A binder at this site has to cover a helix face with little to grip, mostly glycine and alanine, while also accommodating the positively charged side chains around it and the exposed edge of a neighboring strand. The target is a cytotoxin from unclassified Candidatus Aminicenantes, possibly just one domain of it, and the binder is a nanobody. All structures and binding effects here are model predictions, not experimental findings.

Target sequence: MRSKEPLKLTLTERFKKSALELGPEERAKLKKQIGLLAADPRHPSLRVKKIKGTGSIFEARVDRDIRFTFEFGGRYEIILRVVGPHDPTLKKP

Starting nanobody: QVQLQESGGGLVQPGGSLRLSCAASGSSVSSAMVGWYRQAPGKQREPVAISYTDSPPEYAEPVKGRFTISRDNAQNKVYLQMNSLKPEDTAVYYCWLYDENIGYASWGQGTQVTVSS

Folding the sequences together gives this model.
Amino acid sequence: MRSKEPLKLTLTERFKKSALELGPEERAKLKKQIGLLAADPRHPSLRVKKIKGTGSIFEARVDRDIRFTFEFGGRYEIILRVVGPHDPTLKKP
Amino acid sequence: QVQLQESGGGLVQPGGSLRLSCAASGSSVSSAMVGWYRQAPGKQREPVAISYTDSPPEYAEPVKGRFTISRDNAQNKVYLQMNSLKPEDTAVYYCWLYDENIGYASWGQGTQVTVSS
């Protein structure tokens, strides 16, 4: 059931820069959500969904106002793309 | 790199207790997110308990008040104390660990818990 290969997270430079713009509380919540994503992309608190109109980009929830985006880089990789406020993040995912 | 080994499962009567252990190597449990998932036959794997470094643990609704996750940093172990066990708790229990410095979650191979008369 769970893959023999771990689900590796790759943080892009864009993601790292956007994460640094978050406040400390938001960054702490982001770290929790990243850990949950690494363990189980179907975890309910992530509210993962595909972004319509993109071939392969997904969004996930940090909190009410903050989202991050990612894509799969093959069978065992997740590539984190950007994190930030809902509307700007989803306009440029 | 990171290796996790669960133990402590077994056959127990309804109302009984078990304590599951998860021994970790290759990463420190003190700085990681850790948790337990379970999978019953014919069902999807579901979260049971999650322990954070900076926040109180979280529990799935069916186990709240009956299960307790804890850590032993000195022995580098994670525990799941399971009380008031019910037949519905029958499953393979998996521990997992995520250390942000490593960049992926690691899973144990699981330990069987069977609650039956």
């Amino acid at each position: 059931m769970r893959s023999k290969e771990p689900l590796k997270l790759t943080l892009t430079e864009r993601f790292k820069k956007s994460a640094l713009e978050l406040g400390p509380e938001e960054r702490a919540k982001l770290k929790k959500q990243i850990g949950l994503l690494a363990a189980d992309p179907r975890h309910p608190s992530l509210r993962v969904k595909k972004i319509k109109g993109t071939g392969s980009i997904f969004e996930a929830r940090v909190d009410r106002d903050i989202r991050f985006t990612f894509e799969f880089g093959g069978r065992y990789e997740i590539i984190l793309r950007v994190v930030g406020p809902h509307d700007p993040t989803l306009k440029k995912p | 790199q990171v290796q996790l080994q669960e133990s402590g499962g077994g056959l127990v009567q309804p109302g009984g207790s078990l304590r599951l252990s998860c021994a970790a190597s290759g990463s420190s449990v003190s700085s990681a997110m850790v948790g337990w998932y379970r999978q019953a036959p014919g069902k999807q794997r579901e979260p049971v308990a999650i322990s954070y470094t900076d926040s109180p643990p979280e529990y799935a609704e069916p186990v709240k008040g009956r299960f307790t996750i804890s850590r032993d940093n000195a022995q580098n172990k994670v525990y799941l104390q399971m009380n008031s066990l019910k037949p519905e708790d029958t499953a393979v229990y998996y521990c997992w660990l995520y250390d942000e410095n490593i960049g992926y979650a690691s899973w144990g191979q699981g330990t069987q818990v069977t609650v039956s008369s």

Residues are numbered sequentially along each chain, without an antibody numbering scheme. Every change is made in the binder, in one of its loops, CDR1 to CDR3. Each variant is built from and compared with the best design so far, and its changes are kept only if it does better.

## Variant 1

What happens when CDR3 takes tyrosine 104 to glutamine and alanine 105 to valine?

Prediction: Computed binding goes down. Gln104 rests against target Pro6, as the tyrosine does. Val105 keeps the alanine's contacts with target Ala38 and Ala39 and adds packing and a backbone hydrogen bond with Leu7. These contacts do not explain the decline.

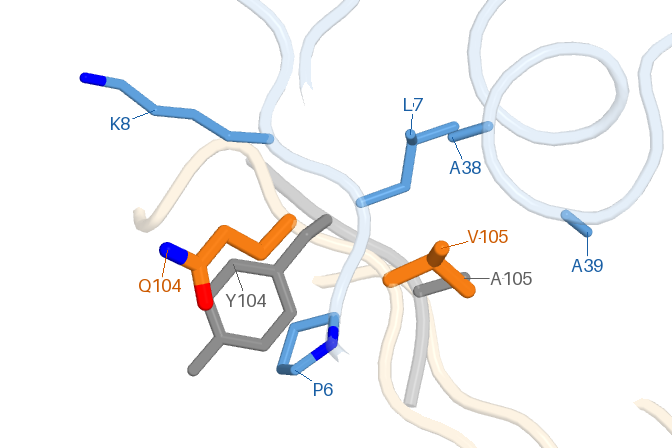
Tyrosine 104 to glutamine and alanine 105 to valine, with old side chains gray, new ones orange, and target Pro6, Leu7, Lys8, Ala38 and Ala39 blue. In every panel, a dashed line is a polar contact in that particular model; the discussion ignores those that don't recur across predictions.

## Variant 2

How does the binder fare with tyrosine 52 to histidine in CDR2 and tyrosine 98 to tryptophan in CDR3?

Prediction: It is far less likely to bind, by the model, which finds no reliable placement for it. In the starting design, Tyr52 lies against target Lys32, and Tyr98 sits among Leu9, Gly35 and Ala38, where strand meets helix. Tryptophan may be too broad for that space, though histidine could also contribute.

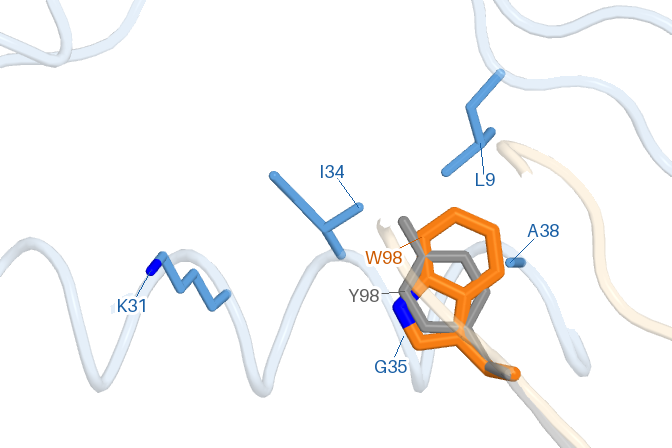
Tyrosine 98 to tryptophan, with target Leu9, Lys31, Ile34, Gly35 and Ala38.

## Variant 3

What follows from tyrosine 98 to serine and glycine 103 to tyrosine, both in CDR3?

Prediction: Computed binding falls sharply, and the complex has no dependable arrangement. Serine is probably too short to replace the Tyr98 ring against the target helix. Gly103 makes a backbone hydrogen bond with target Leu9, which a bulky tyrosine might disturb.

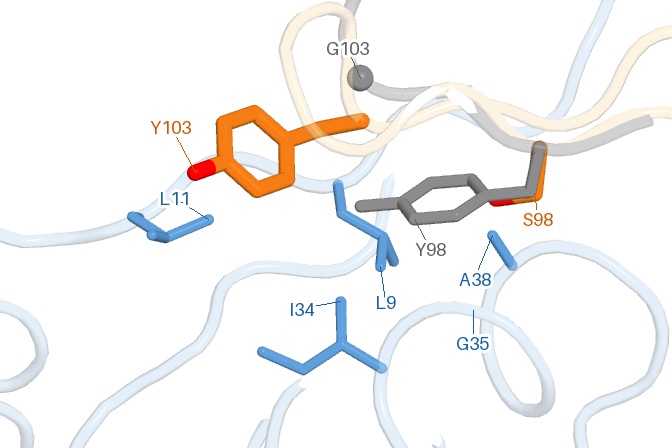
Tyrosine 98 to serine and glycine 103 to tyrosine, beside target Leu9, Leu11, Ile34, Gly35 and Ala38.

## Variant 4

What is the effect of tyrosine 52 to aspartate in CDR2 with alanine 105 to tryptophan in CDR3?

Prediction: The pair is predicted to impair binding severely, leaving the binder's position uncertain. Aspartate complements the charge of target Lys32 but gives up the ring lying against it. Ala105 sits close to target Ala38 and Ala39, where tryptophan plausibly lacks room.

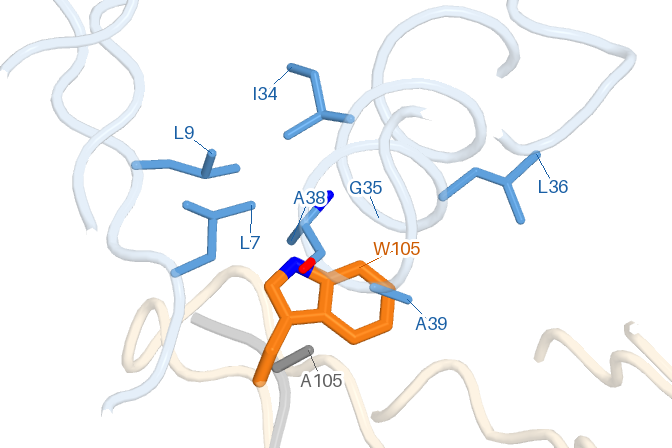
Alanine 105 to tryptophan, laid onto the earlier design's pose, with target Leu7, Leu9, Ala38 and Ala39.

## Variant 5

Where do isoleucine 50 to arginine in CDR2 and tyrosine 98 to glutamate in CDR3 lead?

Prediction: Binding becomes much less likely, by the model, and no convincing complex emerges. Both changes put charge where uncharged side chains pack: Ile50 against target His43, and Tyr98 against Leu9 and the helix. Shielding either charge from water without a partner would be costly.

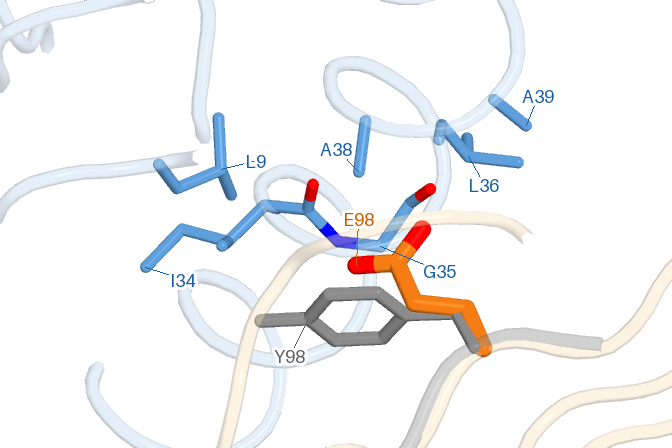
Tyrosine 98 to glutamate, laid onto the earlier design's pose, with target Leu9, Ile34, Gly35 and Ala38.

## Variant 6

What comes of serine 55 to arginine in CDR2 and glycine 103 to serine in CDR3?

Prediction: Computed binding drops. Ser103 preserves the backbone bond to target Leu9 and adds packing there. Arg55 replaces a hydrogen bond to target Lys32 with simple contact, bringing two positive side chains together, which may be the cost. The binder's framework Tyr37 also shifts from target Asp40 to Ala39.

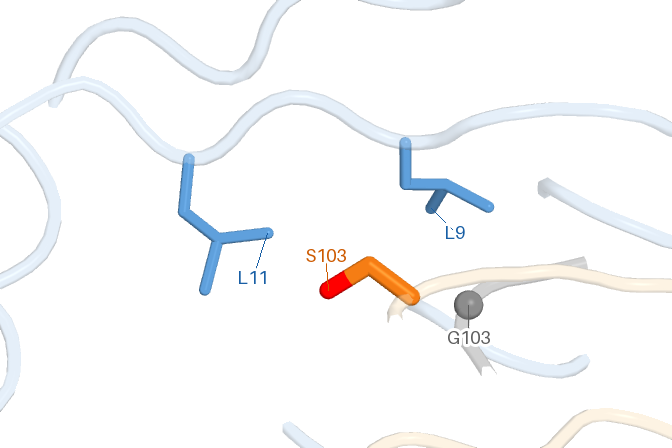
Glycine 103 to serine, beside target Leu9 and Leu11.

## Variant 7

How does CDR3 respond to tyrosine 98 to histidine and glycine 103 to tyrosine?

Prediction: A large loss of binding is predicted, with no trustworthy placement. Histidine's smaller, more polar ring may fill the space between target Leu9 and the helix poorly. However, Tyr103 is also present, as in variant 3, so the blame cannot be divided.

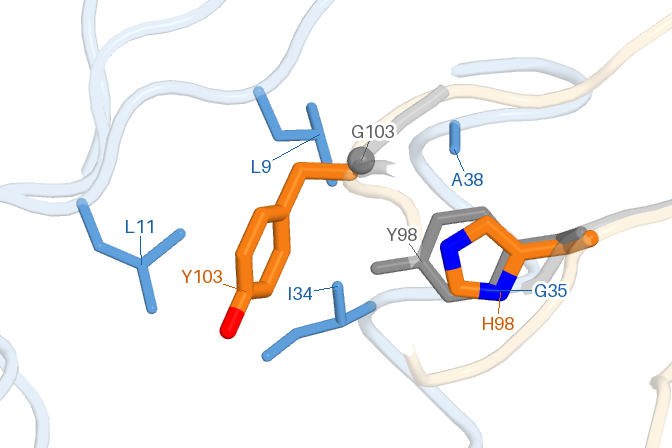
Tyrosine 98 to histidine and glycine 103 to tyrosine, with target Leu9, Leu11, Ile34, Gly35 and Ala38.

## Variant 8

What happens with tryptophan 96 to histidine and tyrosine 104 to isoleucine in CDR3?

Prediction: Computed binding goes up, and both changes are kept. His96 touches target Ala38 as well as the Ala39 that tryptophan covers, and position 104 moves its contact from target Pro6 to Lys8. The binder's Tyr98 now reaches target Ile34, and its Glu58 forms a salt bridge with Lys32, although Tyr37 loses its hydrogen bond to Asp40. A smaller ring at 96 may let the binder settle better against the helix.

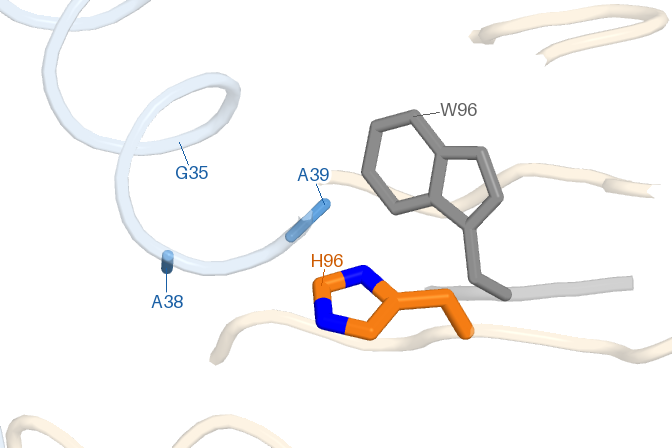
Tryptophan 96 to histidine, with target Gly35, Ala38 and Ala39.

## Variant 9

What do tyrosine 98 to methionine and isoleucine 104 to valine do in CDR3?

Prediction: They are predicted to impair binding. Met98 retains target Leu9, Ile34 and Gly35 but loses Ala38, while Val104 touches Pro6 instead of Lys8. A flexible chain may cover this shallow surface less fully than a flat ring.

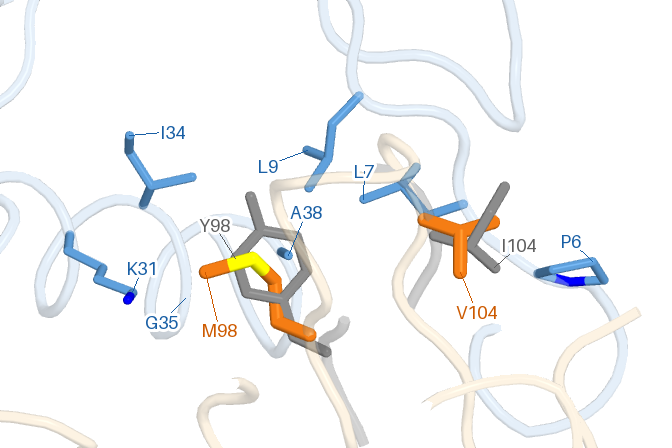
Tyrosine 98 to methionine and isoleucine 104 to valine, with target Pro6, Leu9, Ile34, Gly35 and Ala38.

## Variant 10

What results from methionine 33 to isoleucine in CDR1 and glutamate 100 to tryptophan in CDR3?

Prediction: This variant is less likely to bind, by the model. Met33 lies on target Gly35 and Leu36, whereas the shorter, branched isoleucine only grazes Lys31 and Gly35. Trp100 trades a salt bridge with target Lys31 for packing on Lys31 and Ile34, and binder Tyr98 loses Gly35. Thinner coverage of the helix may be responsible.

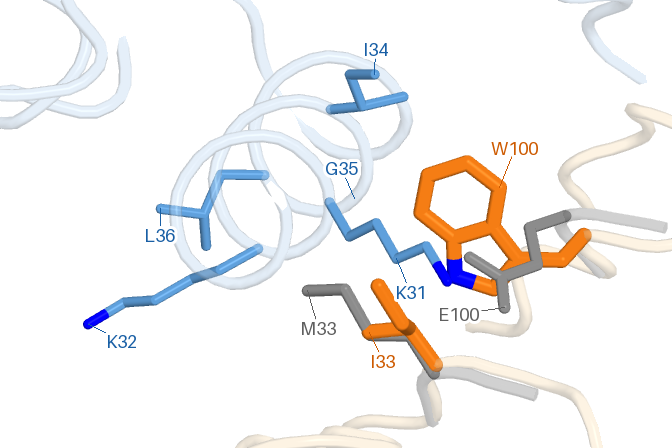
Methionine 33 to isoleucine and glutamate 100 to tryptophan, with target Lys31, Ile34, Gly35 and Leu36.

## Variant 11

What is the effect of serine 55 to alanine in CDR2 and isoleucine 104 to leucine in CDR3?

Prediction: Computed binding stays about level, so neither change is kept. Ser55 by now only brushes target Lys32, as does alanine, so the hydroxyl seems dispensable. Leucine takes over isoleucine's contact with target Lys8.

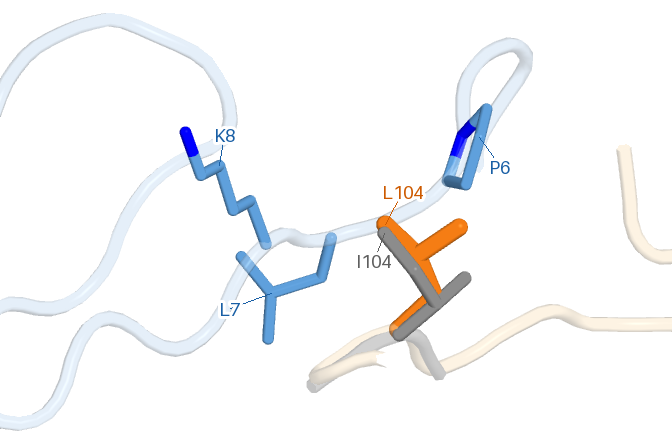
Isoleucine 104 to leucine, with target Pro6, Leu7 and Lys8.

## Variant 12

And if serine 55 to alanine is paired with isoleucine 104 to valine?

Prediction: Little difference in binding is predicted. Ala55 remains at the fringe of target Lys32, and Val104 leaves Lys8 to skim Pro6 and Leu7. That lost packing seems to matter little, which points to Met98 as the likelier cause of the decline in variant 9.

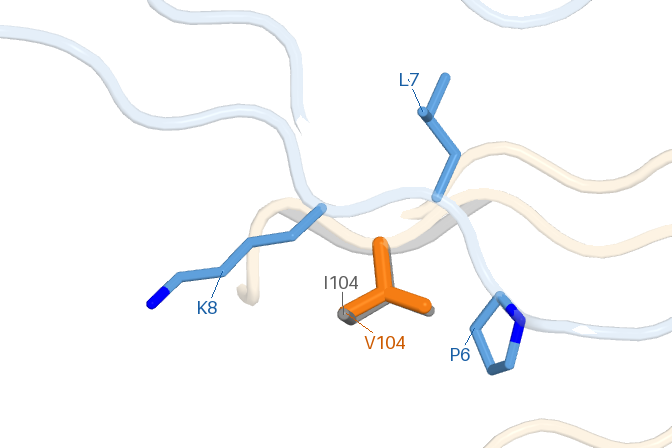
Isoleucine 104 to valine, with target Pro6, Leu7 and Lys8.

## Variant 13

How does the binder fare with tyrosine 52 to phenylalanine in CDR2 and glutamate 100 to histidine in CDR3?

Prediction: It is more likely to bind, by the model, and both changes carry forward. Phe52 stays against target Lys32 and adds Leu36, a nonpolar neighbor that may suit a ring without a hydroxyl. His100 packs against target Lys31 in place of the salt bridge, while binder Thr53 gains a hydrogen bond to that lysine. With CDR2 supplying polar partners, a charge at 100 may be unnecessary.

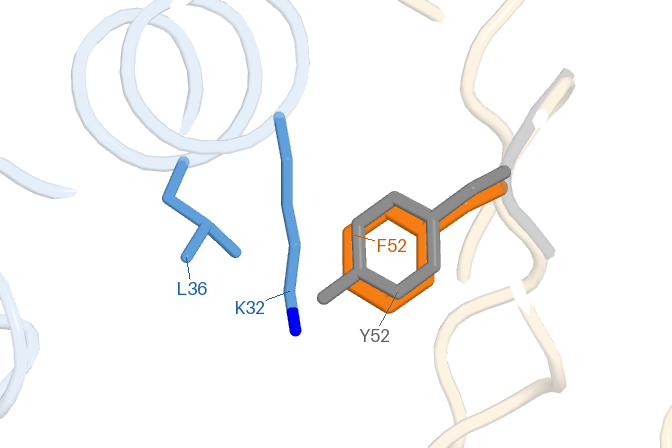
Tyrosine 52 to phenylalanine, with target Lys32 and Leu36.

## Variant 14

What follows from glycine 103 to isoleucine and isoleucine 104 to arginine in CDR3?

Prediction: Computed binding goes down steeply. Ile103 touches target Leu9 and Leu11 but loses the backbone hydrogen bond, and Arg104 leaves Lys8 without finding a lasting partner. The binder's Thr53, Asp54 and Glu58 also lose their polar links to target Lys31 and Lys32. Branching near the backbone or repulsion from Lys8 may unsettle the whole fit.

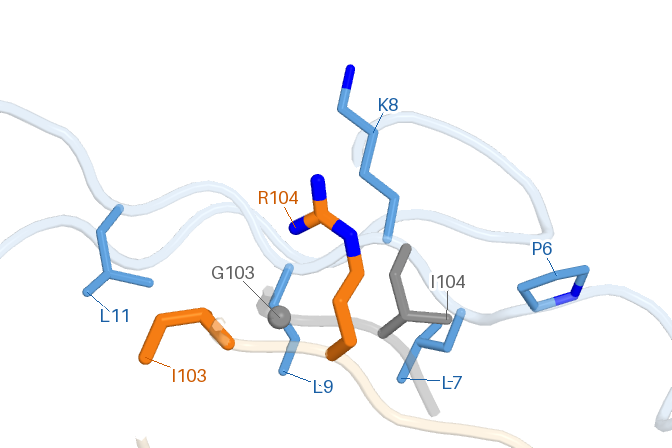
Glycine 103 to isoleucine and isoleucine 104 to arginine, with target Pro6, Lys8, Leu9 and Leu11.

## Variant 15

What happens when CDR3 takes histidine 96 to tryptophan and histidine 100 to glutamate?

Prediction: Restoring these starting residues is predicted to impair binding. Trp96 spreads from target Ala39 onto Gly35 and Ala38, and Glu100 recovers the Lys31 salt bridge, but binder Phe52 loses target Leu36. The larger ring may hold part of the binder away from the helix, though its effect is not isolated.

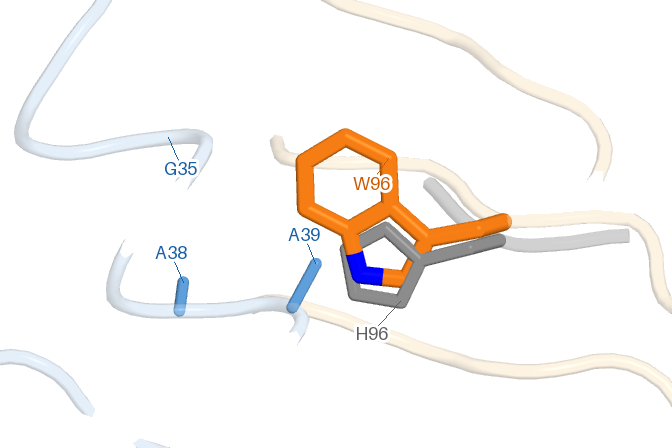
Histidine 96 to tryptophan, with target Gly35, Ala38 and Ala39.

## Variant 16

What comes of histidine 96 to phenylalanine and glycine 103 to histidine in CDR3?

Prediction: The pair is predicted to improve binding and joins the best design so far. Phe96 covers target Ala38 and Ala39, where histidine at this stage touches only Ala39, and its nonpolar ring plausibly suits their methyl groups. His103 keeps the backbone bond to target Leu9 while adding packing on Leu9 and Leu11. Binder Gln44 gains contact with target Arg42, and Ile104 lets go of Lys8.

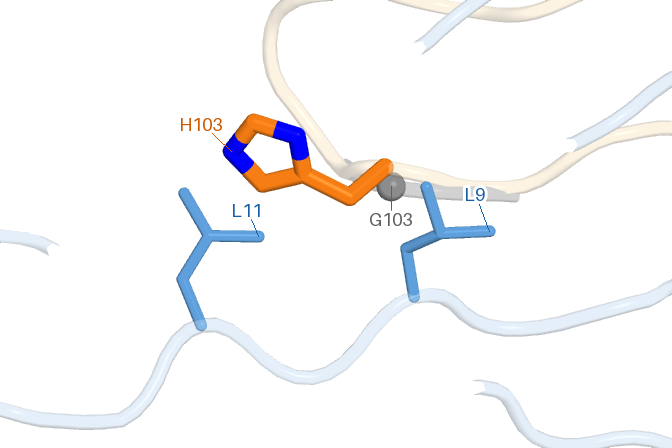
Glycine 103 to histidine, with target Leu9 and Leu11.

## Variant 17

Where do phenylalanine 96 to leucine and alanine 105 to valine in CDR3 lead?

Prediction: Computed binding declines. Leu96 loses target Ala38 and scarcely reaches Ala39, and binder Tyr98 loses Ile34. Val105 adds packing on target Leu7 and Ala38, but Ala105 already makes the backbone bond to Leu7. The missing ring is a plausible cause, although valine at 105 also accompanies the decline in variant 1.

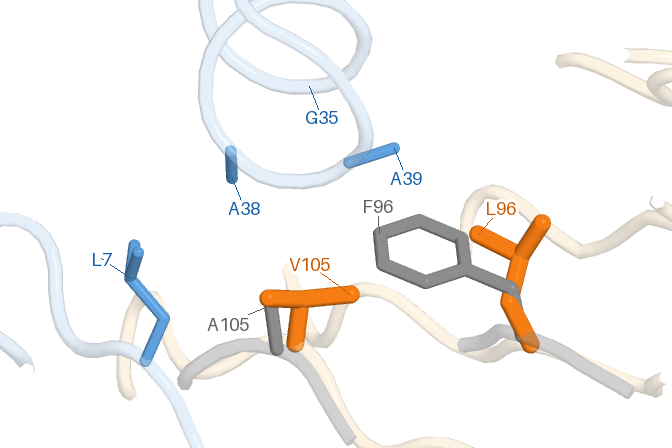
Phenylalanine 96 to leucine and alanine 105 to valine, with target Leu7, Gly35, Ala38 and Ala39.

## Variant 18

What do histidine 100 to valine and histidine 103 to valine do in CDR3?

Prediction: They make the design far less likely to bind, by the model. Val100 still touches target Lys31, and Val103 keeps its bond and packing with Leu9 but misses Leu11. Binder Gln44 also loses target Arg42. These modest losses hardly explain so large a drop, though two branched residues might strain the loop.

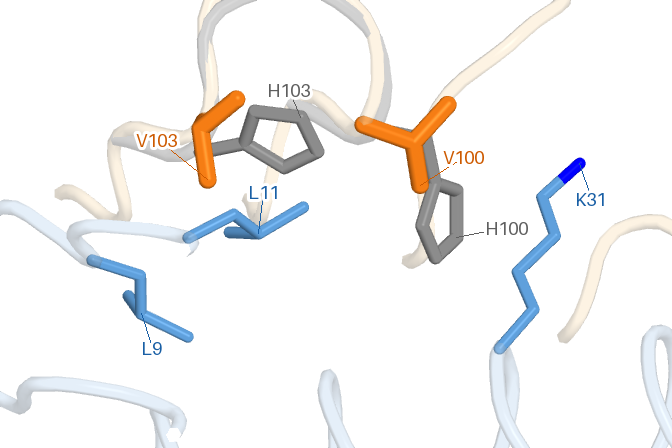
Histidine 100 to valine and histidine 103 to valine, with target Leu9, Leu11 and Lys31.

## Variant 19

What results from histidine 100 to glutamate and histidine 103 to glycine in CDR3?

Prediction: Computed binding goes down. Glu100 regains the salt bridge with target Lys31, while binder Thr53 loses its hydrogen bond there. Gly103 keeps the backbone bond but gives up packing on target Leu9 and Leu11. Since Phe96 remains, at least one of the two histidines appears to contribute.

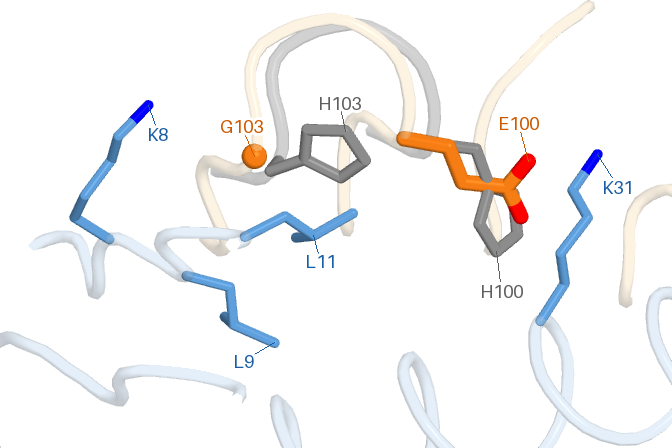
Histidine 100 to glutamate and histidine 103 to glycine, with target Lys8, Leu9, Leu11 and Lys31.

## What the target asks of a binder

The best design overall is variant 16, which differs from the start at Phe52, Phe96, His100, His103 and Ile104. It is far more likely to bind than the starting nanobody, by the model, and its interface is predicted with confidence.

Final sequence: QVQLQESGGGLVQPGGSLRLSCAASGSSVSSAMVGWYRQAPGKQREPVAISFTDSPPEYAEPVKGRFTISRDNAQNKVYLQMNSLKPEDTAVYYCFLYDHNIHIASWGQGTQVTVSS

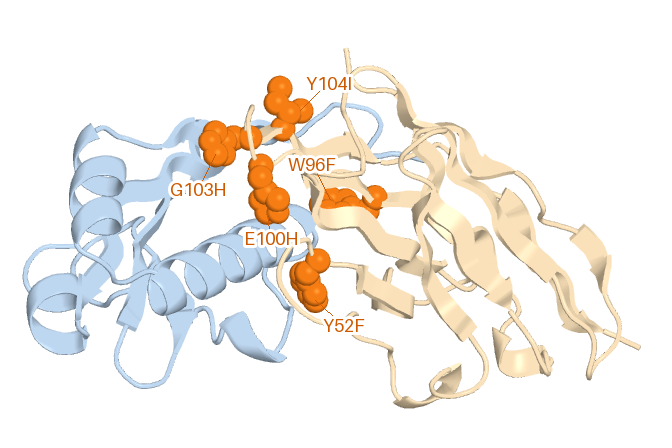
The whole final complex, with the target pale blue, the binder pale orange and side chains that differ from the start as orange spheres.

The predictions favor single aromatic rings against the target helix: binder Phe52 on Lys32 and Leu36, Phe96 on Ala38 and Ala39, and Tyr98 between the helix and Leu9. Every variant replacing Tyr98 fares worse. The binder's unbranched Met33 completes the cover over target Gly35 and Leu36.

Along the target strand, the predictions favor backbone hydrogen bonds from binder positions 103 and 105 to Leu9 and Leu7, with histidine at 103 reaching Leu11 and a small alanine at 105. Target Lys31 and Lys32 take polar partners from binder Thr53, Asp54 and Glu58, with His100 resting against Lys31. Binder position 55 tolerates serine or alanine, and 104 accepts isoleucine, leucine or valine.

The predictions argue against charge in the packed center, arginine near the target's lysines, tryptophan at binder positions 98 or 105, and tyrosine, valine or isoleucine at 103. Because changes come in pairs, these warnings are inferences about individual residues. Extra contacts or a restored salt bridge do not by themselves raise computed binding.